The target is a ribonucleoside-diphosphate reductase from Enterovirga sp. DB1703, possibly a single domain of it. Its site is a mostly helical, hydrophobic surface, bordered by charged residues, a strand and short loops.

Target sequence: MTRSRLPQRRICERFDMTRGNIGYAVTVGFDGSSPREIFVSTHRNTGEMTALARDAAILASLALQYGCPLHVMQAALTRESDGTAAGLAGAVIDQIIERGIAA

The starting design is a 94-residue minibinder: SKENAKTIIKLFEKFLAALDEDEDEEEDEENDKKIDSIAKSLAKAAKKGGLKSHVADRLESMGNLAKAGPKLRKQVKKNLKSAINILKKFLKSQ

A model of the two together, with the target as the first chain:
Amino acid sequence: MTRSRLPQRRICERFDMTRGNIGYAVTVGFDGSSPREIFVSTHRNTGEMTALARDAAILASLALQYGCPLHVMQAALTRESDGTAAGLAGAVIDQIIERGIAA
Amino acid sequence: SKENAKTIIKLFEKFLAALDEDEDEEEDEENDKKIDSIAKSLAKAAKKGGLKSHVADRLESMGNLAKAGPKLRKQVKKNLKSAINILKKFLKSQ
């Protein structure tokens, strides 16, 4: 049996998502394999919408930097009756988990 | 640390209380100063806990959105409640 090491360290991952006809660019920053930061920006440069998205991302980043697992964050965020995210922060966390970026 | 996270939760709860006191008063200078003081304490506590500086800086500026009007204040309150819930559930699972 051979032991192998894969040099797969992710510094950041970026993806686009759409919610409510607004496009968002999401960047996930890593420390090794652990997600530690989330940055969210809008494709439209509207000051208030951009600031609200950034503040939601900053609060999520705070939880990550305390070591909170993504699944705990997902469970703590508000859900619609069909199980989908009620807000932007939950939608972003769902996408990070679904895409397997921090599996 | 666990103790630093508890301090952050307490400050978030103070922030929420200040926003609730200002529900029908948009230009209360005394309450605006209270919100600013709490935001500064949040940033200081975050830096002491080793959080990255941009997170601490954005925590300090979050009060500006809360003072911009009732719609933004309501959204800031929702974000604070979510952050409190996340951190409390995390600490409980430790």

All structures and outcomes here are computed, and none has been measured. Each variant is made from the best design so far, called the template, and compared with it. Mutations are always in the binder, and target residues are identified as such.

What does L51→I do in the binder's loop?

It gives a far better predicted binder and becomes the template. Isoleucine meets target L62, Q65 and Y66, just as leucine does, so the contacts alone do not explain the gain. Its differently branched hydrocarbon side chain may fit that patch more closely.

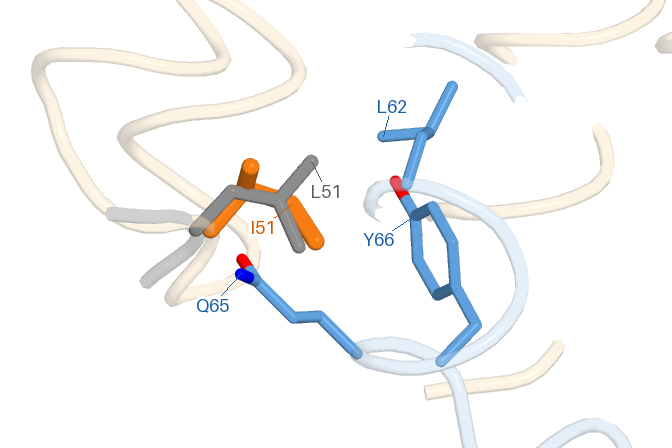
L51→I, with the old side chain in gray, the new one in orange, and target L62, Q65 and Y66 in blue. These views use one predicted model apiece and draw its polar contacts as dashes; the text follows the consensus of the predictions, so the two can differ.

How do L72→V and N79→D fare together in helix 4?

The variant is a poorer predicted binder. The shorter valine keeps target E48 but loses L52. Aspartate still touches target L59, though it brings negative charge near target D55. Either mutation could be responsible.

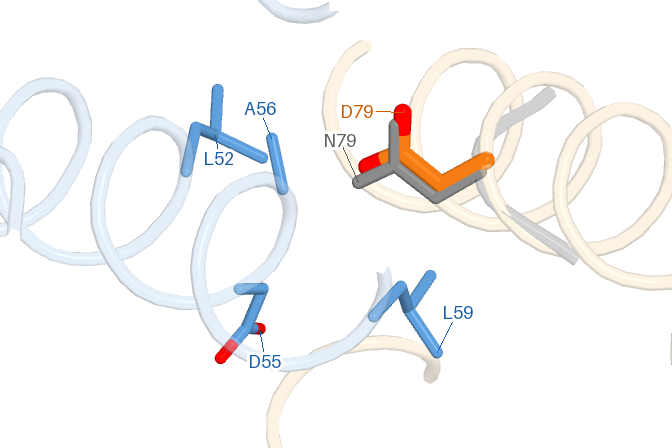
N79→D beside target L52, D55, A56 and L59.

What happens with F12→W in helix 1?

This is a far poorer predicted binder. Both rings lie against target L59 and L62, but with tryptophan, binder I51, V55 and F90 lose target L62, I58 and Y66, respectively. The larger ring may wedge the surfaces apart.

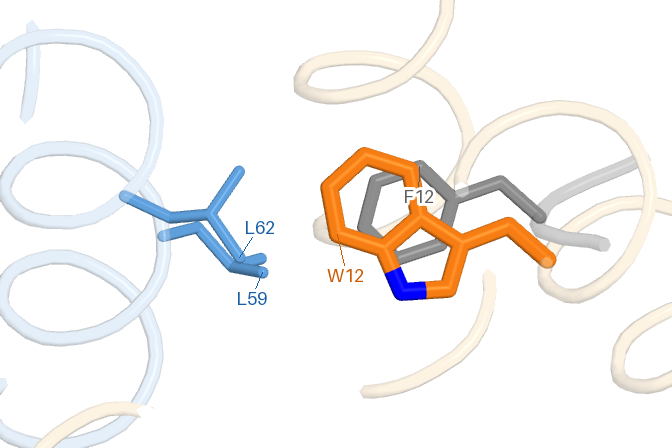
F12→W with target L59 and L62.

Does L65→A in helix 3 matter?

Predicted binding is about the same, and the template stays. Leucine rests on target A51, whereas alanine only grazes target D55, suggesting that this contact contributes little.

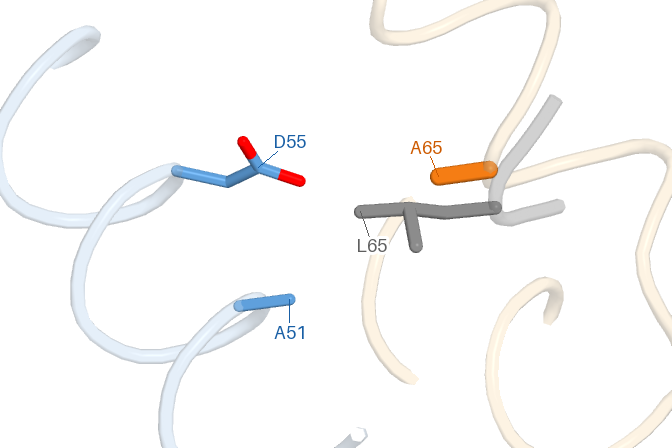
L65→A near target A51 and D55.

What about Q75→F in helix 4?

It makes a poorer predicted binder. The ring touches target L52, as glutamine does. Binder K71 gains a salt bridge to target E48, while binder L65 leaves target A51. These shifts offer no clear explanation.

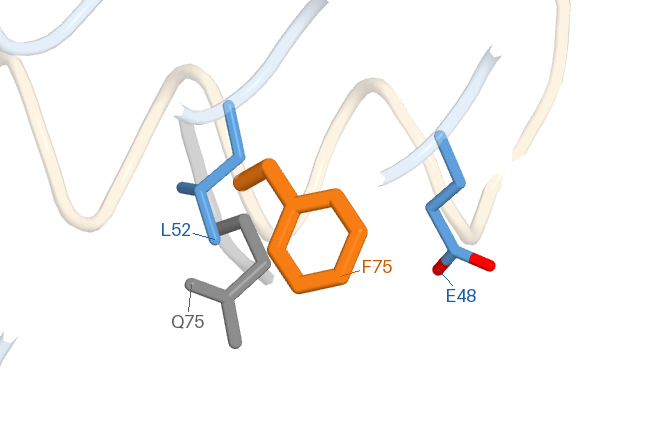
Q75→F alongside target E48 and L52.

How does the loop take I51→T?

The result is a far poorer predicted binder, with no reliable placement on the target. Threonine branches like isoleucine but is smaller and polar. The patch around target L62, Q65 and Y66 probably needs hydrophobic bulk, which branching alone cannot supply.

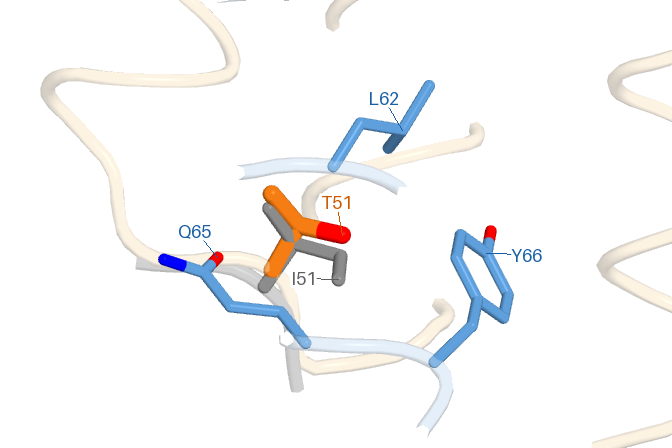
I51→T with target L62, Q65 and Y66.

What follows from V55→E in helix 3?

It is a far poorer predicted binder, and its bound position is uncertain. Valine covers target I58 and L62. Burying a carboxylate against those hydrocarbons would probably strip it of water without offering a polar partner.

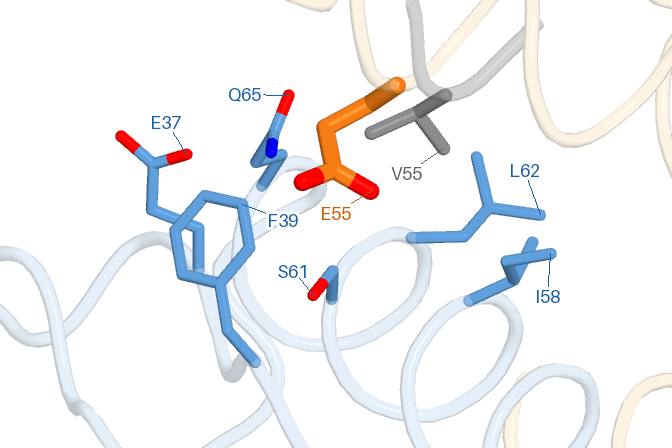
V55→E among target E37, F39, I58, S61, L62 and Q65.

What if L59→I in helix 3 is paired with K71→E in helix 4?

The pair yields a poorer predicted binder. Isoleucine keeps target L62 and adds target L59. Lysine's faint contact with target E48 disappears with glutamate, perhaps through repulsion between the acids, but the effects of the mutations cannot be separated.

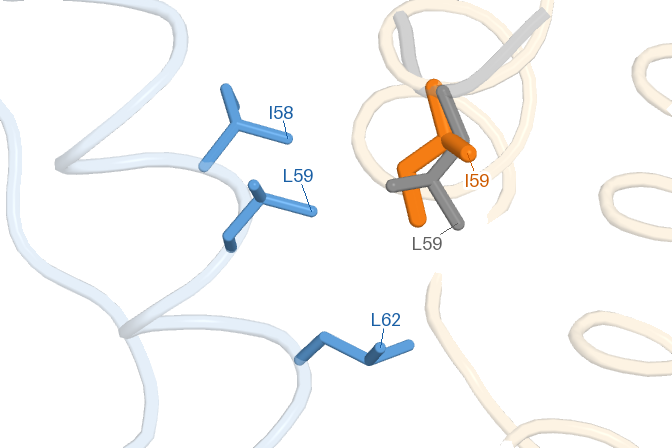
Binder L59→I with target I58, L59 and L62.

How does F90→Y in helix 4 compare?

It is a poorer predicted binder. Phenylalanine lies along target Y66, G67, C68 and P69. Tyrosine keeps the loop contacts but trades packing against target Y66 for a hydrogen bond to its backbone, which may not repay the cost of burying a hydroxyl.

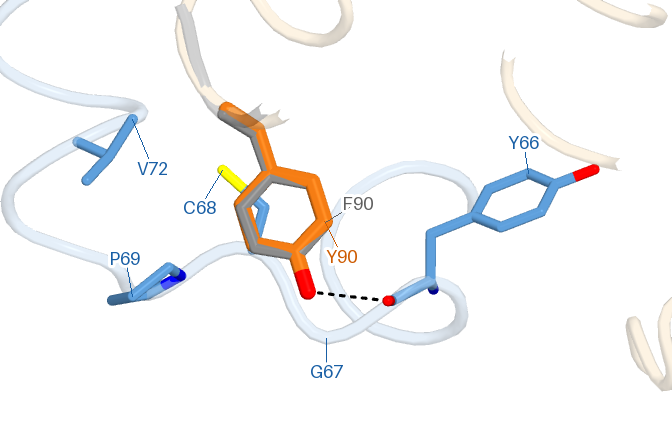
F90→Y beside target Y66, G67, C68, P69 and V72.

What does N79→L change in helix 4?

Predicted binding is essentially unchanged, so the mutation is not kept. Asparagine touches target L59, and leucine also reaches target D55 and A56. The wider contact brings no evident benefit, perhaps because part of that surface is charged.

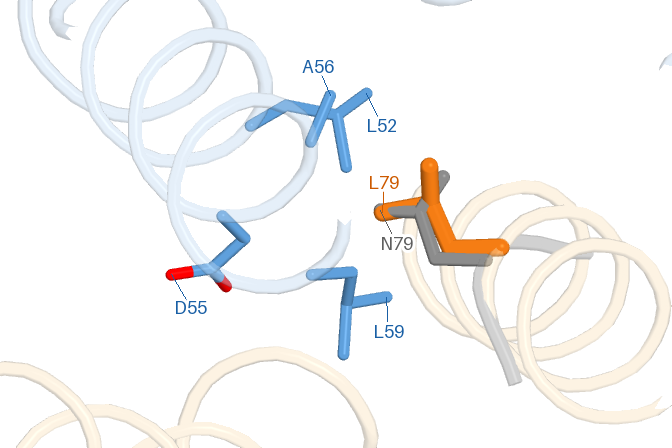
N79→L with target L52, D55, A56 and L59.

And L87→Y, farther along that helix?

This gives a far poorer predicted binder with no dependable bound arrangement. Leucine sits against the small target A63, where there is probably too little room for a long, rigid ring with a polar tip.

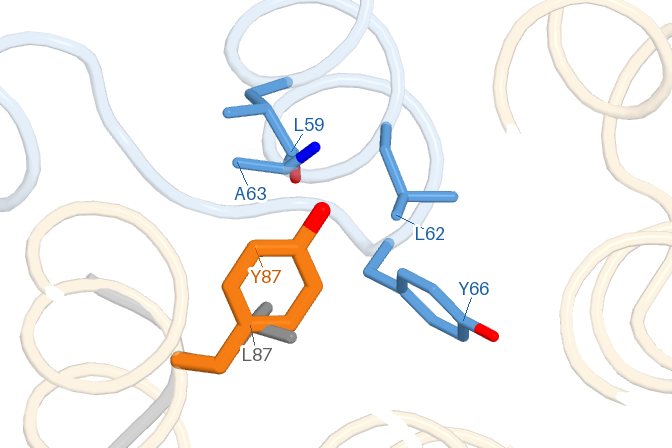
L87→Y near target L59, L62, A63 and Y66.

What is the effect of F12→A?

The variant is a poorer predicted binder. Alanine gives up the ring's contacts with target L59 and L62, and binder H54 loses its hydrogen bond to target E37. Taken with the tryptophan result, this suggests a space sized for phenylalanine.

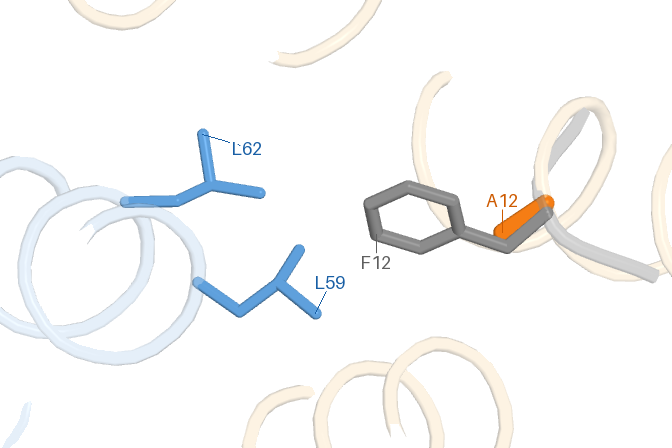
F12→A beside target L59 and L62.

Does A83→V in helix 4 make a difference?

It is a comparable predicted binder, and the template keeps alanine. Either residue touches target L59. Binder L59 loses contact with target L62, but the modest extra bulk seems tolerated.

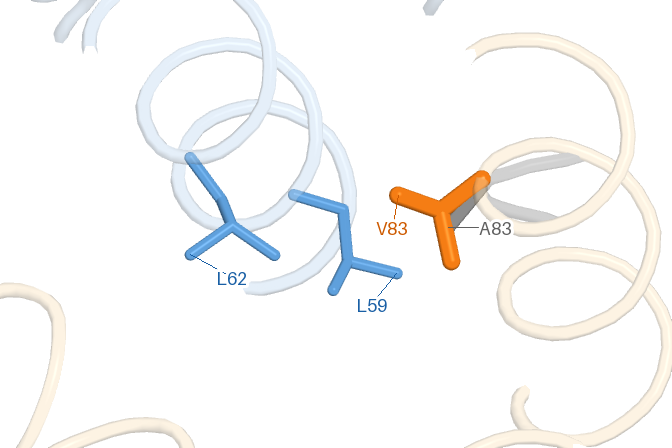
A83→V with target L59 and L62.

How does I86→L in helix 4 turn out?

It produces a far poorer predicted binder. Leucine retains isoleucine's contacts with target M73, A76 and L77 and adds A63, so lost contacts do not account for the drop. This hydrophobic pocket may be sensitive to where the side chain branches.

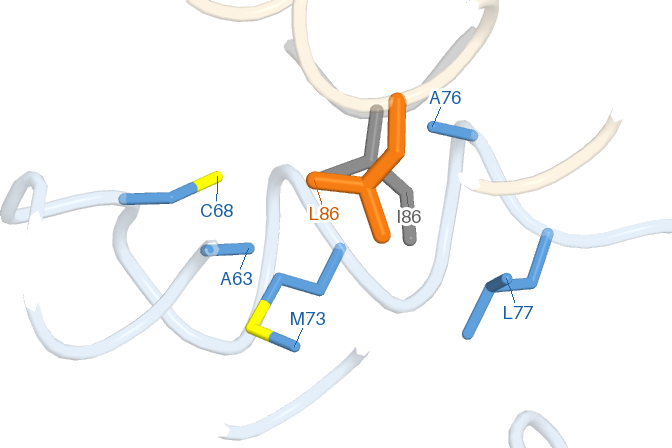
I86→L among target A63, C68, M73, A76 and L77.

What comes of F90→L?

A poorer predicted binder results. Leucine keeps target Y66 and C68 but misses G67 and P69. Among other shifts, binder F12 loses target L59 and binder L87 loses target A63. Since tyrosine also falls short, this loop appears to prefer a broad, wholly nonpolar ring.

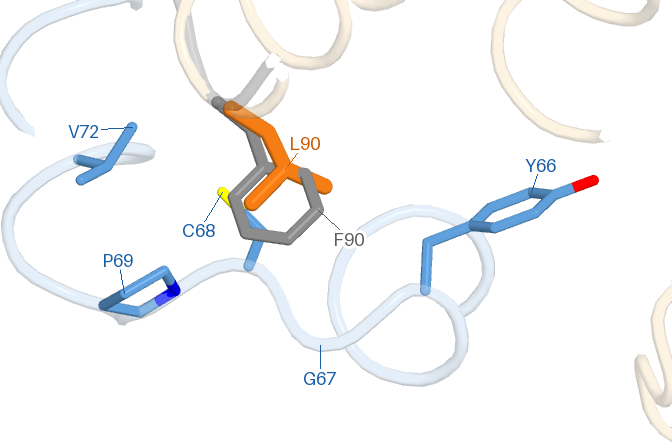
F90→L with target Y66, G67, C68, P69 and V72.

Where does A83→L leave the design?

It is a poorer predicted binder. Leucine touches target L59, as alanine does, but binder N4 and F90 lose their packing against target Y66 while binder L87 gains it. A space that accepts valine may take leucine only by shifting the helices.

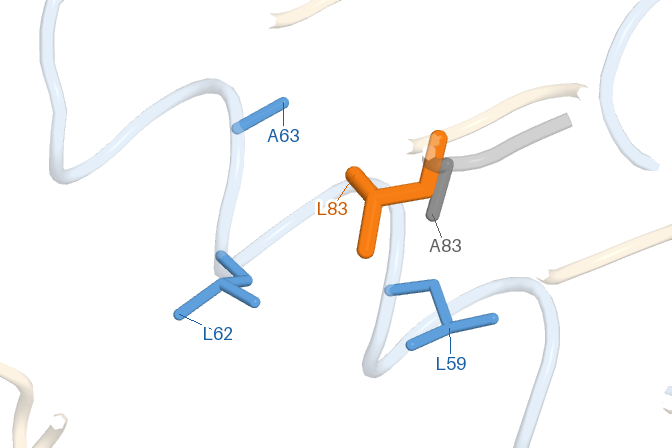
A83→L near target L59, L62 and A63.

What does N4→W do in helix 1?

It makes a far poorer predicted binder. Asparagine both rests against target Y66 and hydrogen-bonds to it, whereas tryptophan merely brushes it. Binder V55 also loses target L62. A small polar side chain seems to suit this edge.

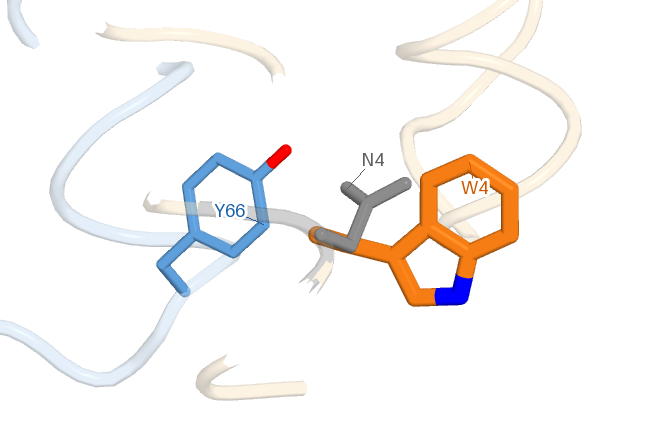
N4→W beside target Y66.

How does N79→Q fare?

It is a better predicted binder and becomes the template, with I51 retained. Glutamine keeps target L59 and extends to D55. Leucine reaches that residue too without benefit, so the gain may come from combining length with a neutral, polar tip.

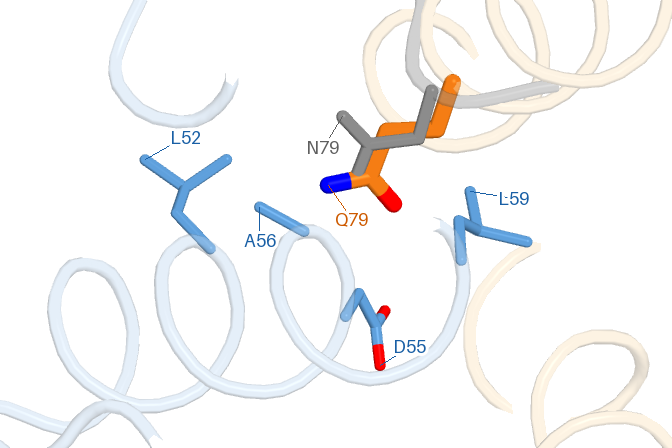
N79→Q with target L52, D55, A56 and L59.

What happens when H54→Y in helix 3 comes with K74→R in helix 4?

The variant is a better predicted binder, and both mutations are kept. Tyrosine preserves histidine's hydrogen bond to target E37 and lays its ring against target E37, F39 and I58. Neither lysine nor arginine at 74 makes lasting contact with the target. The new contacts belong to tyrosine, but neither mutation is tested alone, so the gain belongs to the pair.

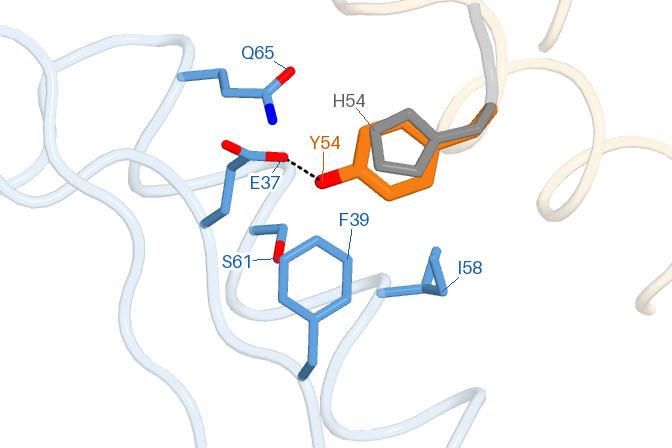
H54→Y among target E37, F39, I58, S61 and Q65.

Which design comes out best overall?

It carries L51→I, H54→Y, K74→R and N79→Q, and is a far better predicted binder than the start, with a confidently modelled interface. In this complex, binder Q79 hydrogen-bonds to the backbone of target L52, and binder R58 forms a salt bridge with target D55.

Final sequence: SKENAKTIIKLFEKFLAALDEDEDEEEDEENDKKIDSIAKSLAKAAKKGGIKSYVADRLESMGNLAKAGPKLRRQVKKQLKSAINILKKFLKSQ

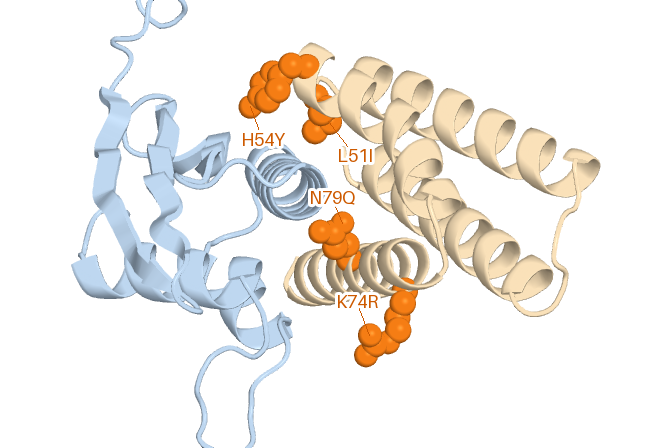
The whole final complex, with the target in pale blue, the binder in pale orange and the side chains that differ from the start as orange spheres.

What does this target want from a binder?

The predictions favor a closely fitted hydrophobic center. Binder F12, I51 and V55 cover the target helix bearing I58, L59, L62 and Y66. Binder I86 sits by target M73, A76 and L77, binder L87 meets target A63, and binder F90 spans target Y66 to P69. Shape appears to matter even between isomers, with isoleucine preferred to leucine at both 51 and 86.

Around that center, they favor side chains that can hydrogen-bond: binder N4 at target Y66, binder Q79 near target L52 and D55, and binder Y54, tested only with R74, at target E37. Binder position 65 tolerates alanine, and 83 accepts alanine or valine.

They disfavor polarity at binder position 51, negative charge at 55, large aromatic replacements at 4, 12, 75 and 87, leucine at 83, an added hydroxyl at 90, and removal of the ring at 12 or 90.